Substitutions in a nanobody designed against a Burkholderia DUF4440 protein

The target was a DUF4440 domain-containing protein from Burkholderia.

Target sequence: MKPRFTLTQMRDVWLDAYRHADVEQLDFVASPHFFIQHENRIRTKTQYLARMRSLAADRASGTPRVAYRDEAMQIVEHGQWATISGVGSVRKDRAIDSRFDFLELWCINDARWRITALCYEHKEIDAHRPP

Starting nanobody, numbered sequentially rather than by an antibody scheme: EVQLVESGGGLVQAGGSLRLSCAASGSTSSFFLVRWYRQAPGKQRELVASIIVDEFTRYVDSVKGRFTISRDNAENTLYLQMNSLKPEDTAVYYCWDKGSGGSGKDYWGQGTQVTVSS

Here is the predicted structure of the unmutated complex.
């Protein structure tokens, strides 16, 4: 089954939704079976979207947009599924606020790339690391 | 480089209608993730409507049922049909397109003024 949009296109939709806490757009890209793991905690799609709704409400109160960027990234495609792994960071005021190793699992479902799992772990913040 | 040009703004009485257009040109002009935003004087720019071509549309609650985002495939033009306009819809309306290509840049139009008189 050949997807209408590329993996990179759909990941751009996912990252855009994350940056803006756009819950409906996150729901659109995420698999019904999506889960996210951080350290020793797993959140289901429902739990993750509920958390993002809370962030969206705070954003209406002036919470700033998330300034996420990929620092390093590798994509490995296997036809009907792919992994995207690397290092990401969120910035606040010209400084890195957080960095993390991540792994994303993407699968084709109903002719669309959907994110199926996200695992991430925080890294030590190196204040002297060049951008 | 993509250039976005909005048109169709103007002055209209409350209860009236306007149709905004957003035309894209440049080296990559295929709309993929597109939004309309608006900004009233002294306020933050806010989302109005989003479209992922033929897959997903989203509207902010304040415009649901009144505004419709659409695309003309032959003209590579996006539209925002605004019906039952209210004075609180007064703002500069911007078209936004998520760049596709290696740059990853977002593209903004210059904006078109919509003024709704009571």
């Amino acid at each position: 089954m050949k997807p209408r949009f590329t993996l990179t296109q759909m990941r751009d939709v996912w990252l855009d939704a994350y940056r803006h806490a756009d819950v409906e757009q996150l729901d659109f890209v995420a698999s019904p079976h999506f889960f996210i793991q951080h350290e020793n905690r797993i959140r289901t799609k429902t739990q993750y979207l509920a958390r993002m709704r809370s962030l969206a409400a705070d954003r209406a109160s002036g919470t700033p947009r998330v300034a996420y960027r990929d620092e390093a990234m590798q994509i490995v495609e296997h036809g009907q599924w792919a992994t995207i792994s690397g290092v990401g960071s969120v910035r606040k005021d010209r400084a890195i606020d957080s960095r993390f190793d991540f792994l994303e699992l993407w699968c084709i479902n109903d002719a669309r790339w959907r994110i199926t799992a996200l695992c991430y772990e925080h890294k030590e913040i190196d204040a002297h690391r060049p951008p | 480089e993509v250039q976005l040009v909005e048109s169709g703004g103007g002055l209209v009485q409350a209860g009236g209608s306007l149709r905004l257009s957003c035309a894209a040109s440049g080296s990559t002009s295929s709309f993929f993730l597109v939004r309309w935003y608006r900004q009233a004087p002294g306020k933050q720019r806010e989302l109005v409507a989003s479209i992922i071509v033929d897959e997903f549309t989203r509207y902010v609650d304040s415009v649901k049922g009144r505004f419709t985002i659409s695309r003309d495939n032959a003209e590579n033009t996006l539209y925002l049909q605004m019906n039952s306009l209210k004075p609180e819809d007064t703002a500069v309306y911007y078209c936004w397109d998520k760049g596709s290509g290696g740059s990853g840049k977002d593209y903004w139009g210059q904006g078109t003024q919509v003024t709704v008189s009571s």

All structures were modelled, and every effect on binding is a prediction rather than a measurement.

The first trial made the substitution I52E in the binder's CDR2, where isoleucine lay against target V13 and F28. The prediction marked it as affinity-reducing. In a shifted pose, the glutamate touched target Q25 and approached D22, suggesting that a hydrophobic contact had been traded for charge repulsion.

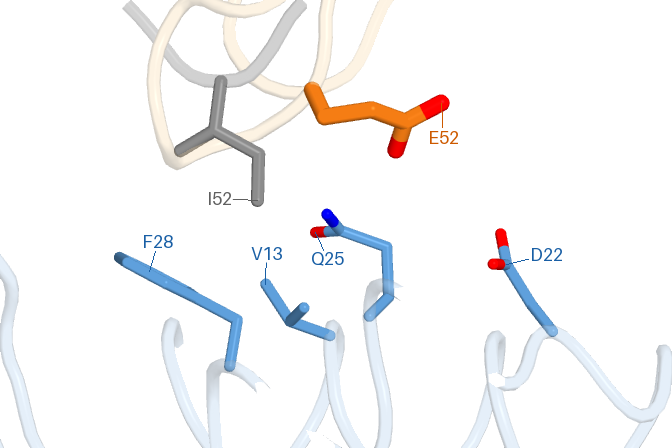
I52E is shown with the old side chain in gray, the new one in orange, and target V13, D22, Q25 and F28 in blue. Throughout, dashed lines are the polar contacts of just the one model drawn; some don't hold up in repeat predictions, and the text doesn't count them.

The second trial, V53A, shortened the neighbouring valine, which only grazed target R4 and F5. In this binder, the substitution boosted predicted binding, and the variant became the template, the best design so far and the basis for further changes. Alanine settled against target F5, perhaps because it fitted a confined space better. In CDR3, the G101 backbone gained a hydrogen bond to target D12, while binder K98 lost its packing there.

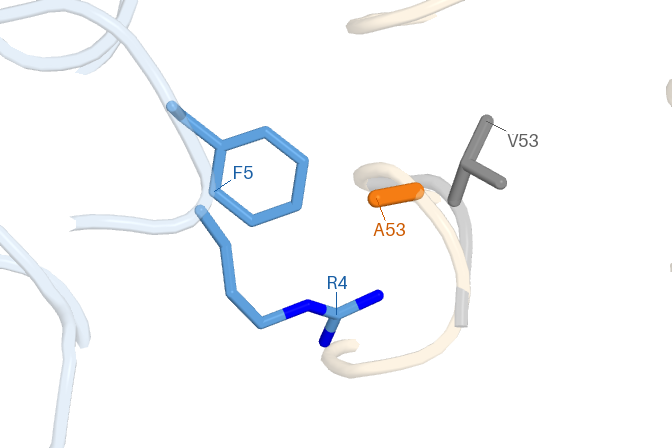
V53A is shown beside target R4 and F5.

The third trial combined F32M and R35T in CDR1 with G101A and G102R in CDR3. F32 had contacted target F5, Q9 and V13, R35 had bonded to target D16 and Q25, and both glycines had lain by target D12. The variant was computationally classed as affinity-reducing. The pose shifted, with M32 and A101 keeping their positions' contacts and T35 and R102 finding no stable partner. Loss of the salt bridge to target D16 was a plausible cause, though it was not tested alone.

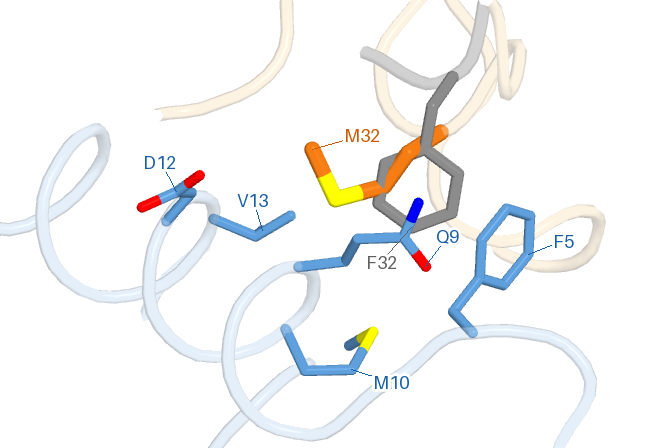
F32M is shown with target F5, Q9, M10, D12 and V13.

The fourth trial, F32V, replaced only the ring that rested on target F5, Q9 and V13. It was predicted to leave the binder holding the target more tightly, and it entered the template. Valine kept those partners, and the pose moved so that binder A53 also reached target M10 and F28, although the salt bridge from binder E55 to target R4 was lost. The smaller side chain may have let CDR2 seat more closely.

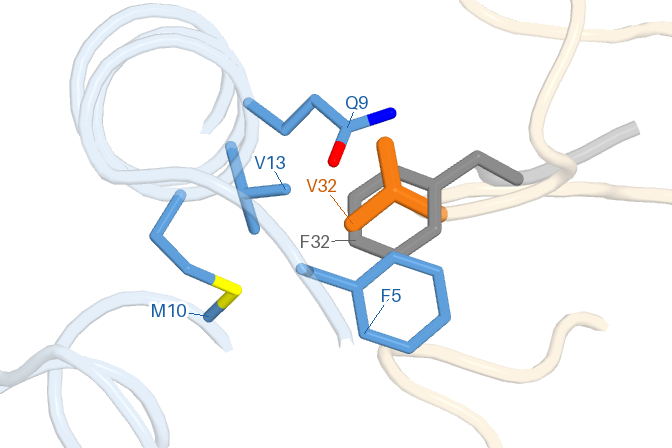
F32V is shown with target F5, Q9, M10 and V13.

The fifth trial, A53E, changed the alanine now nestled among target F5, M10 and F28. With this substitution included, the binder was expected to fall far below the template. Glutamate formed a salt bridge with target R112 but kept only F5 of the earlier partners. The ion pair apparently could not repay the cost of a larger, charged group at a hydrophobic site.

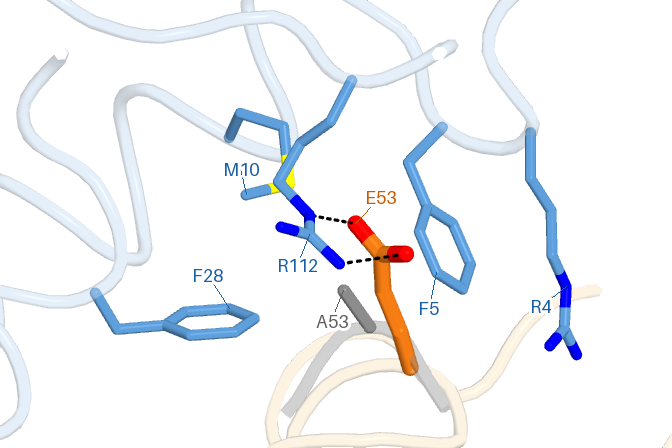
A53E is shown with target R4, F5, M10, F28 and R112.

The sixth trial introduced R35K, I52L, R58Y and S100H. R35 had paired with target D16, I52 had contacted target V13, Q25 and F28, R58 had formed salt bridges with target D22 and E24, and S100 had brushed target D12. So edited, the binder was predicted to bind far less strongly. K35 and L52 preserved their positions' contacts, H100 grazed target Q9, and Y58 lay against target R59. The missing salt bridges may have contributed, but the effects could not be separated.

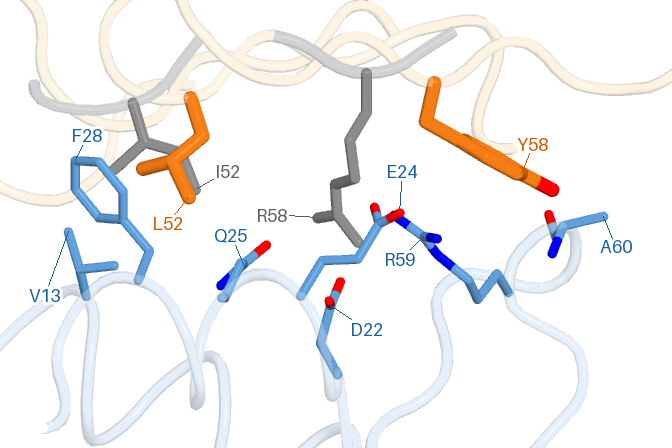
I52L and R58Y are shown with target V13, D22, E24, Q25, F28, R59 and A60.

The seventh trial, R58I, replaced only the CDR2 arginine that paired with target D22 and E24 and hydrogen-bonded to Q25. Its computed effect was affinity-reducing. Isoleucine rested against target E24 and Q25, but nonpolar contact presumably could not make up for the lost charge pairing.

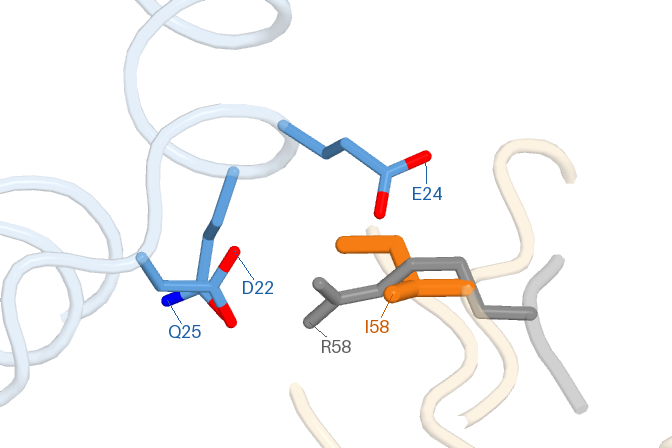
R58I is shown beside target D22, E24 and Q25.

The eighth trial combined S30N, V32A, F56L and R58I. In CDR1, S30 had skimmed target F5 and Q9, and V32 had contacted both along with V13. In CDR2, F56 had lain on target E24 and F28, while R58 held its salt bridges. In this binder, the set raised predicted affinity, and all four substitutions passed into the template.

N30 touched target F5 and hydrogen-bonded to R4, with a further backbone hydrogen bond to target Q9. A32 retained target F5 and Q9, L56 retained target F28, and I58 met target E24 and R59. The binder's framework also engaged, as E46 and L47 reached target A60, the latter with a hydrogen bond between backbones. These additions may have outweighed the loss of the arginine, although no single substitution could be credited from this trial.

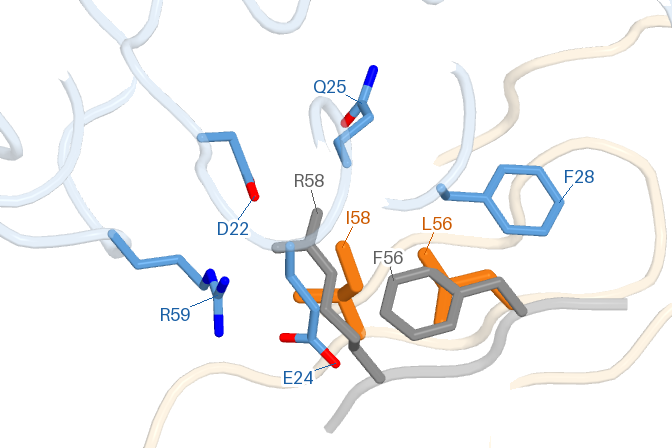
R58I and F56L are shown with target D22, E24, Q25, F28 and R59.

The ninth trial, L56F, restored phenylalanine where leucine contacted target F28. The prediction placed this variant in the affinity-reducing class. The ring touched target E24 as well as F28, but framework V60 of the binder lost contact with target R59. Leucine was thus preferred in this background, possibly because it left room for the framework to approach.

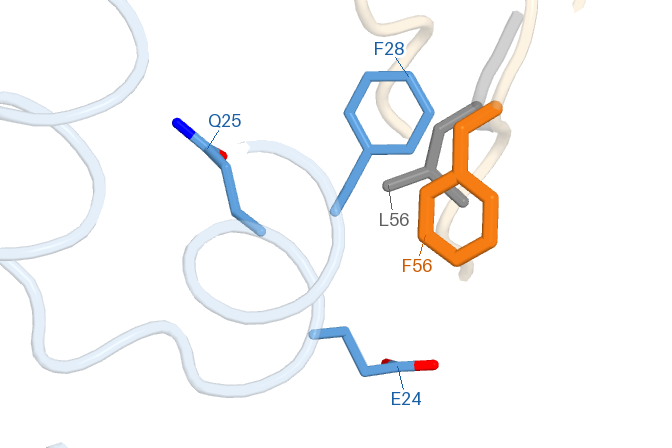
L56F is shown beside target E24, Q25 and F28.

The tenth trial, S100A, altered a CDR3 serine in glancing contact with target Q9. It was predicted to leave binding about as tight as before and was not retained. Alanine made the same faint contact, suggesting that the hydroxyl contributed little.

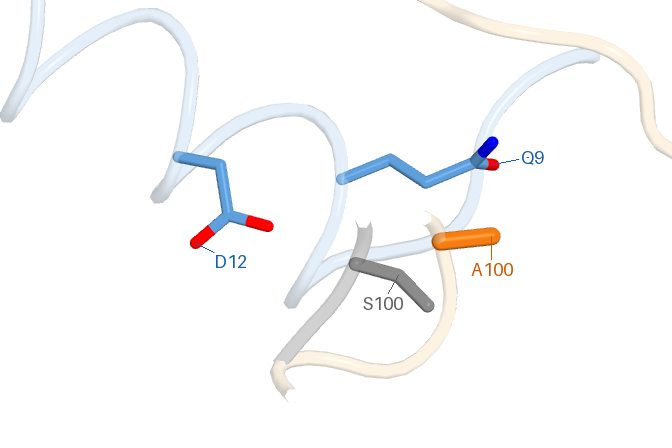
S100A is shown with target Q9 and D12.

The eleventh trial, E55I, replaced a CDR2 glutamate that lay on target F28 and paired with R112. Carrying it, the binder was expected to track the template closely, and the template was kept. Isoleucine still contacted target F28, and binder N73 gained a hydrogen bond to target R4. The salt bridge seemed either dispensable or compensated.

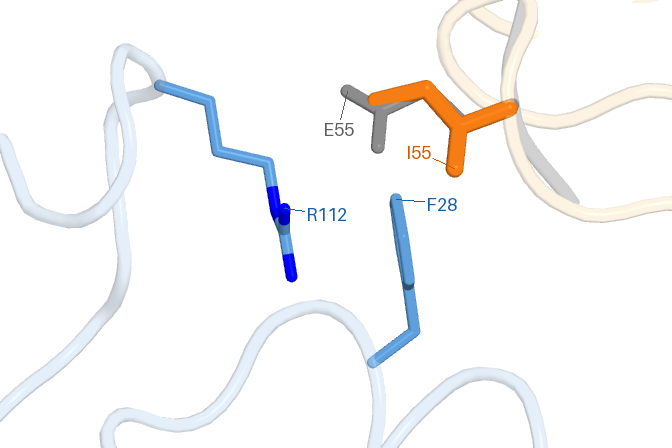
E55I is shown with target F28 and R112.

The twelfth trial, G102Y, changed a CDR3 glycine with no lasting target contact. Edited in this way, the binder was predicted to bind about as strongly, and glycine stayed. Tyrosine reached target M73, an apparently peripheral contact that brought no net benefit.

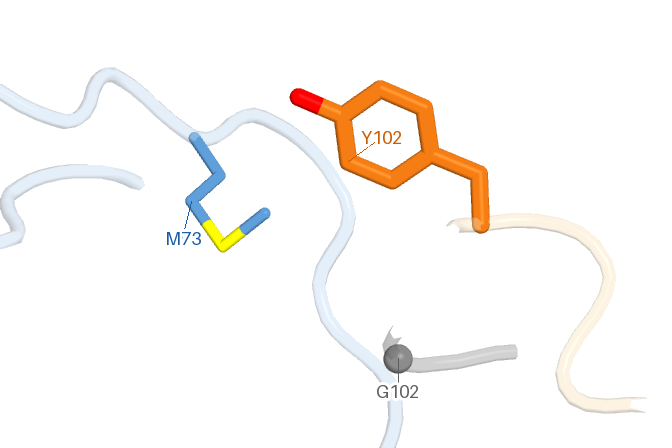
G102Y is shown near target M73, with the old binder laid onto the new pose.

The thirteenth trial made N30Y, L33E, R35L and T57S. N30 had engaged target R4, F5 and Q9, L33 and R35 had converged on target D16, and T57 had grazed target E24. The prediction marked the set as strongly affinity-reducing. No reliable pose emerged, so new contacts could not be assigned. Removing a positive charge and adding a negative one near target D16 may have been unfavourable.

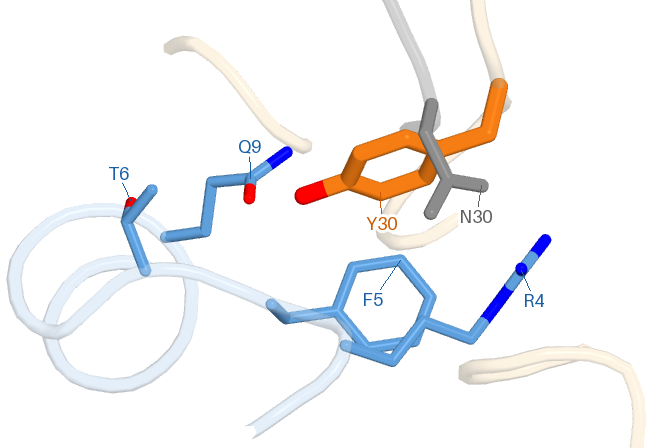
N30Y is shown with target R4, F5, T6 and Q9, with the variant laid onto the earlier design's pose.

The fourteenth trial combined I52L, D54E, L56V and G102H. I52 had contacted target V13, Q25 and F28, D54 had engaged target R4 and F5, L56 had touched target F28, and G102 had lacked a stable partner. In this binder, the combination greatly reduced predicted binding. E54 and V56 kept their positions' contacts and H102 brushed target M73, but L52 lost target V13, and binder I58 and V60 parted from target R59. Individually conservative changes in shape may together have disturbed the fit of CDR2.

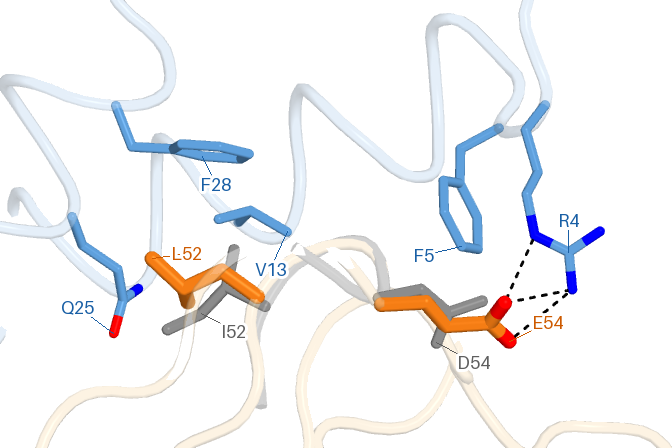
I52L and D54E are shown with target R4, F5, V13, Q25 and F28.

The fifteenth trial introduced N30W, A53L, I58N and K98N. N30 had bonded to target R4 and Q9, A53 had sat among target F5, M10 and F28, I58 had met target E24 and R59, and K98 had touched target D12 near R19. The variant was computationally classed as strongly affinity-reducing. N98 contacted target D16 and bonded to the D12 backbone, but W30 and N58 scarcely reached the target, and L53 kept only target F5. Excess bulk at binder positions 30 and 53 was one possible explanation.

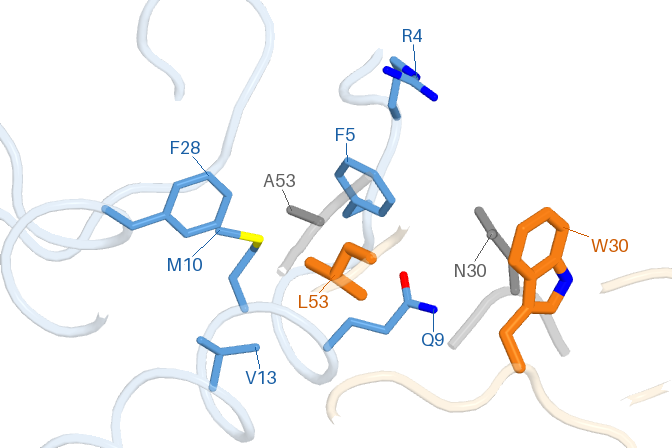
A53L and N30W are shown with target R4, F5, Q9, M10, V13 and F28.

The sixteenth trial, L33V, shortened the CDR1 leucine lying against target D16. It was predicted to leave the binder less tightly bound. Valine contacted target V13 instead, and binder K98 lost its packing against target D12, suggesting that leucine's reach mattered.

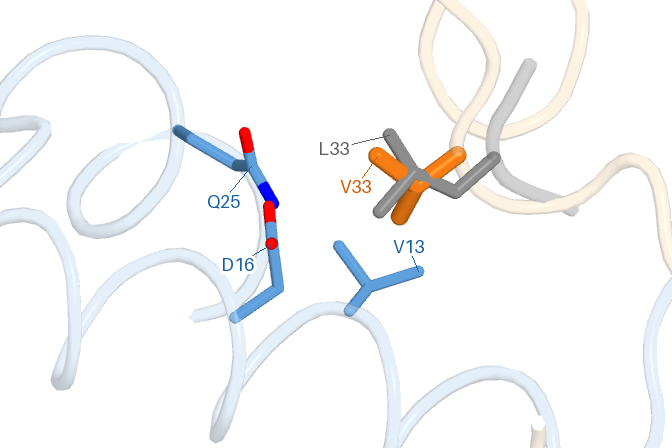
L33V is shown with target V13, D16 and Q25.

The best design overall came from the eighth trial and carried S30N, F32A, V53A, F56L and R58I relative to the start. It was predicted to bind far better than the starting nanobody, with a confidently modelled interface.

Final sequence: EVQLVESGGGLVQAGGSLRLSCAASGSTSNFALVRWYRQAPGKQRELVASIIADELTIYVDSVKGRFTISRDNAENTLYLQMNSLKPEDTAVYYCWDKGSGGSGKDYWGQGTQVTVSS

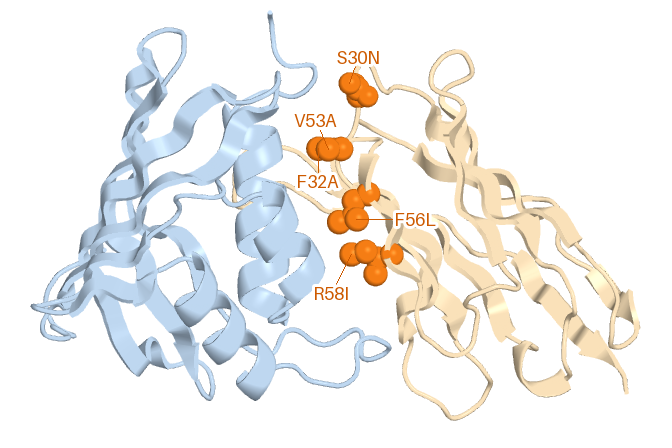
The final complex is shown with the target in pale blue, the binder in pale orange, and side chains that differ from the start as orange spheres.

Taken together, the predictions favoured a binder that met the target's hydrophobic F5, M10, V13 and F28 with modestly sized nonpolar side chains: a small residue at 32, isoleucine at 52, alanine at 53 and leucine at 56. Around these, the preferred design kept L33 and a positive R35 against target D16, and placed a hydrogen-bonding N30 and an acidic D54 by target R4, although these polar residues were never tested singly. Isoleucine at binder position 58 was accepted only in a combination that also brought the framework against target R59 and A60, and on its own it fared worse than arginine. Binder positions 55, 100 and 102 tolerated the single substitutions tried without gain. The predictions disfavoured negative charge at 52 or 53, phenylalanine at 32 or 56, a shorter side chain at 33, and anything tried at 53 that was larger than alanine.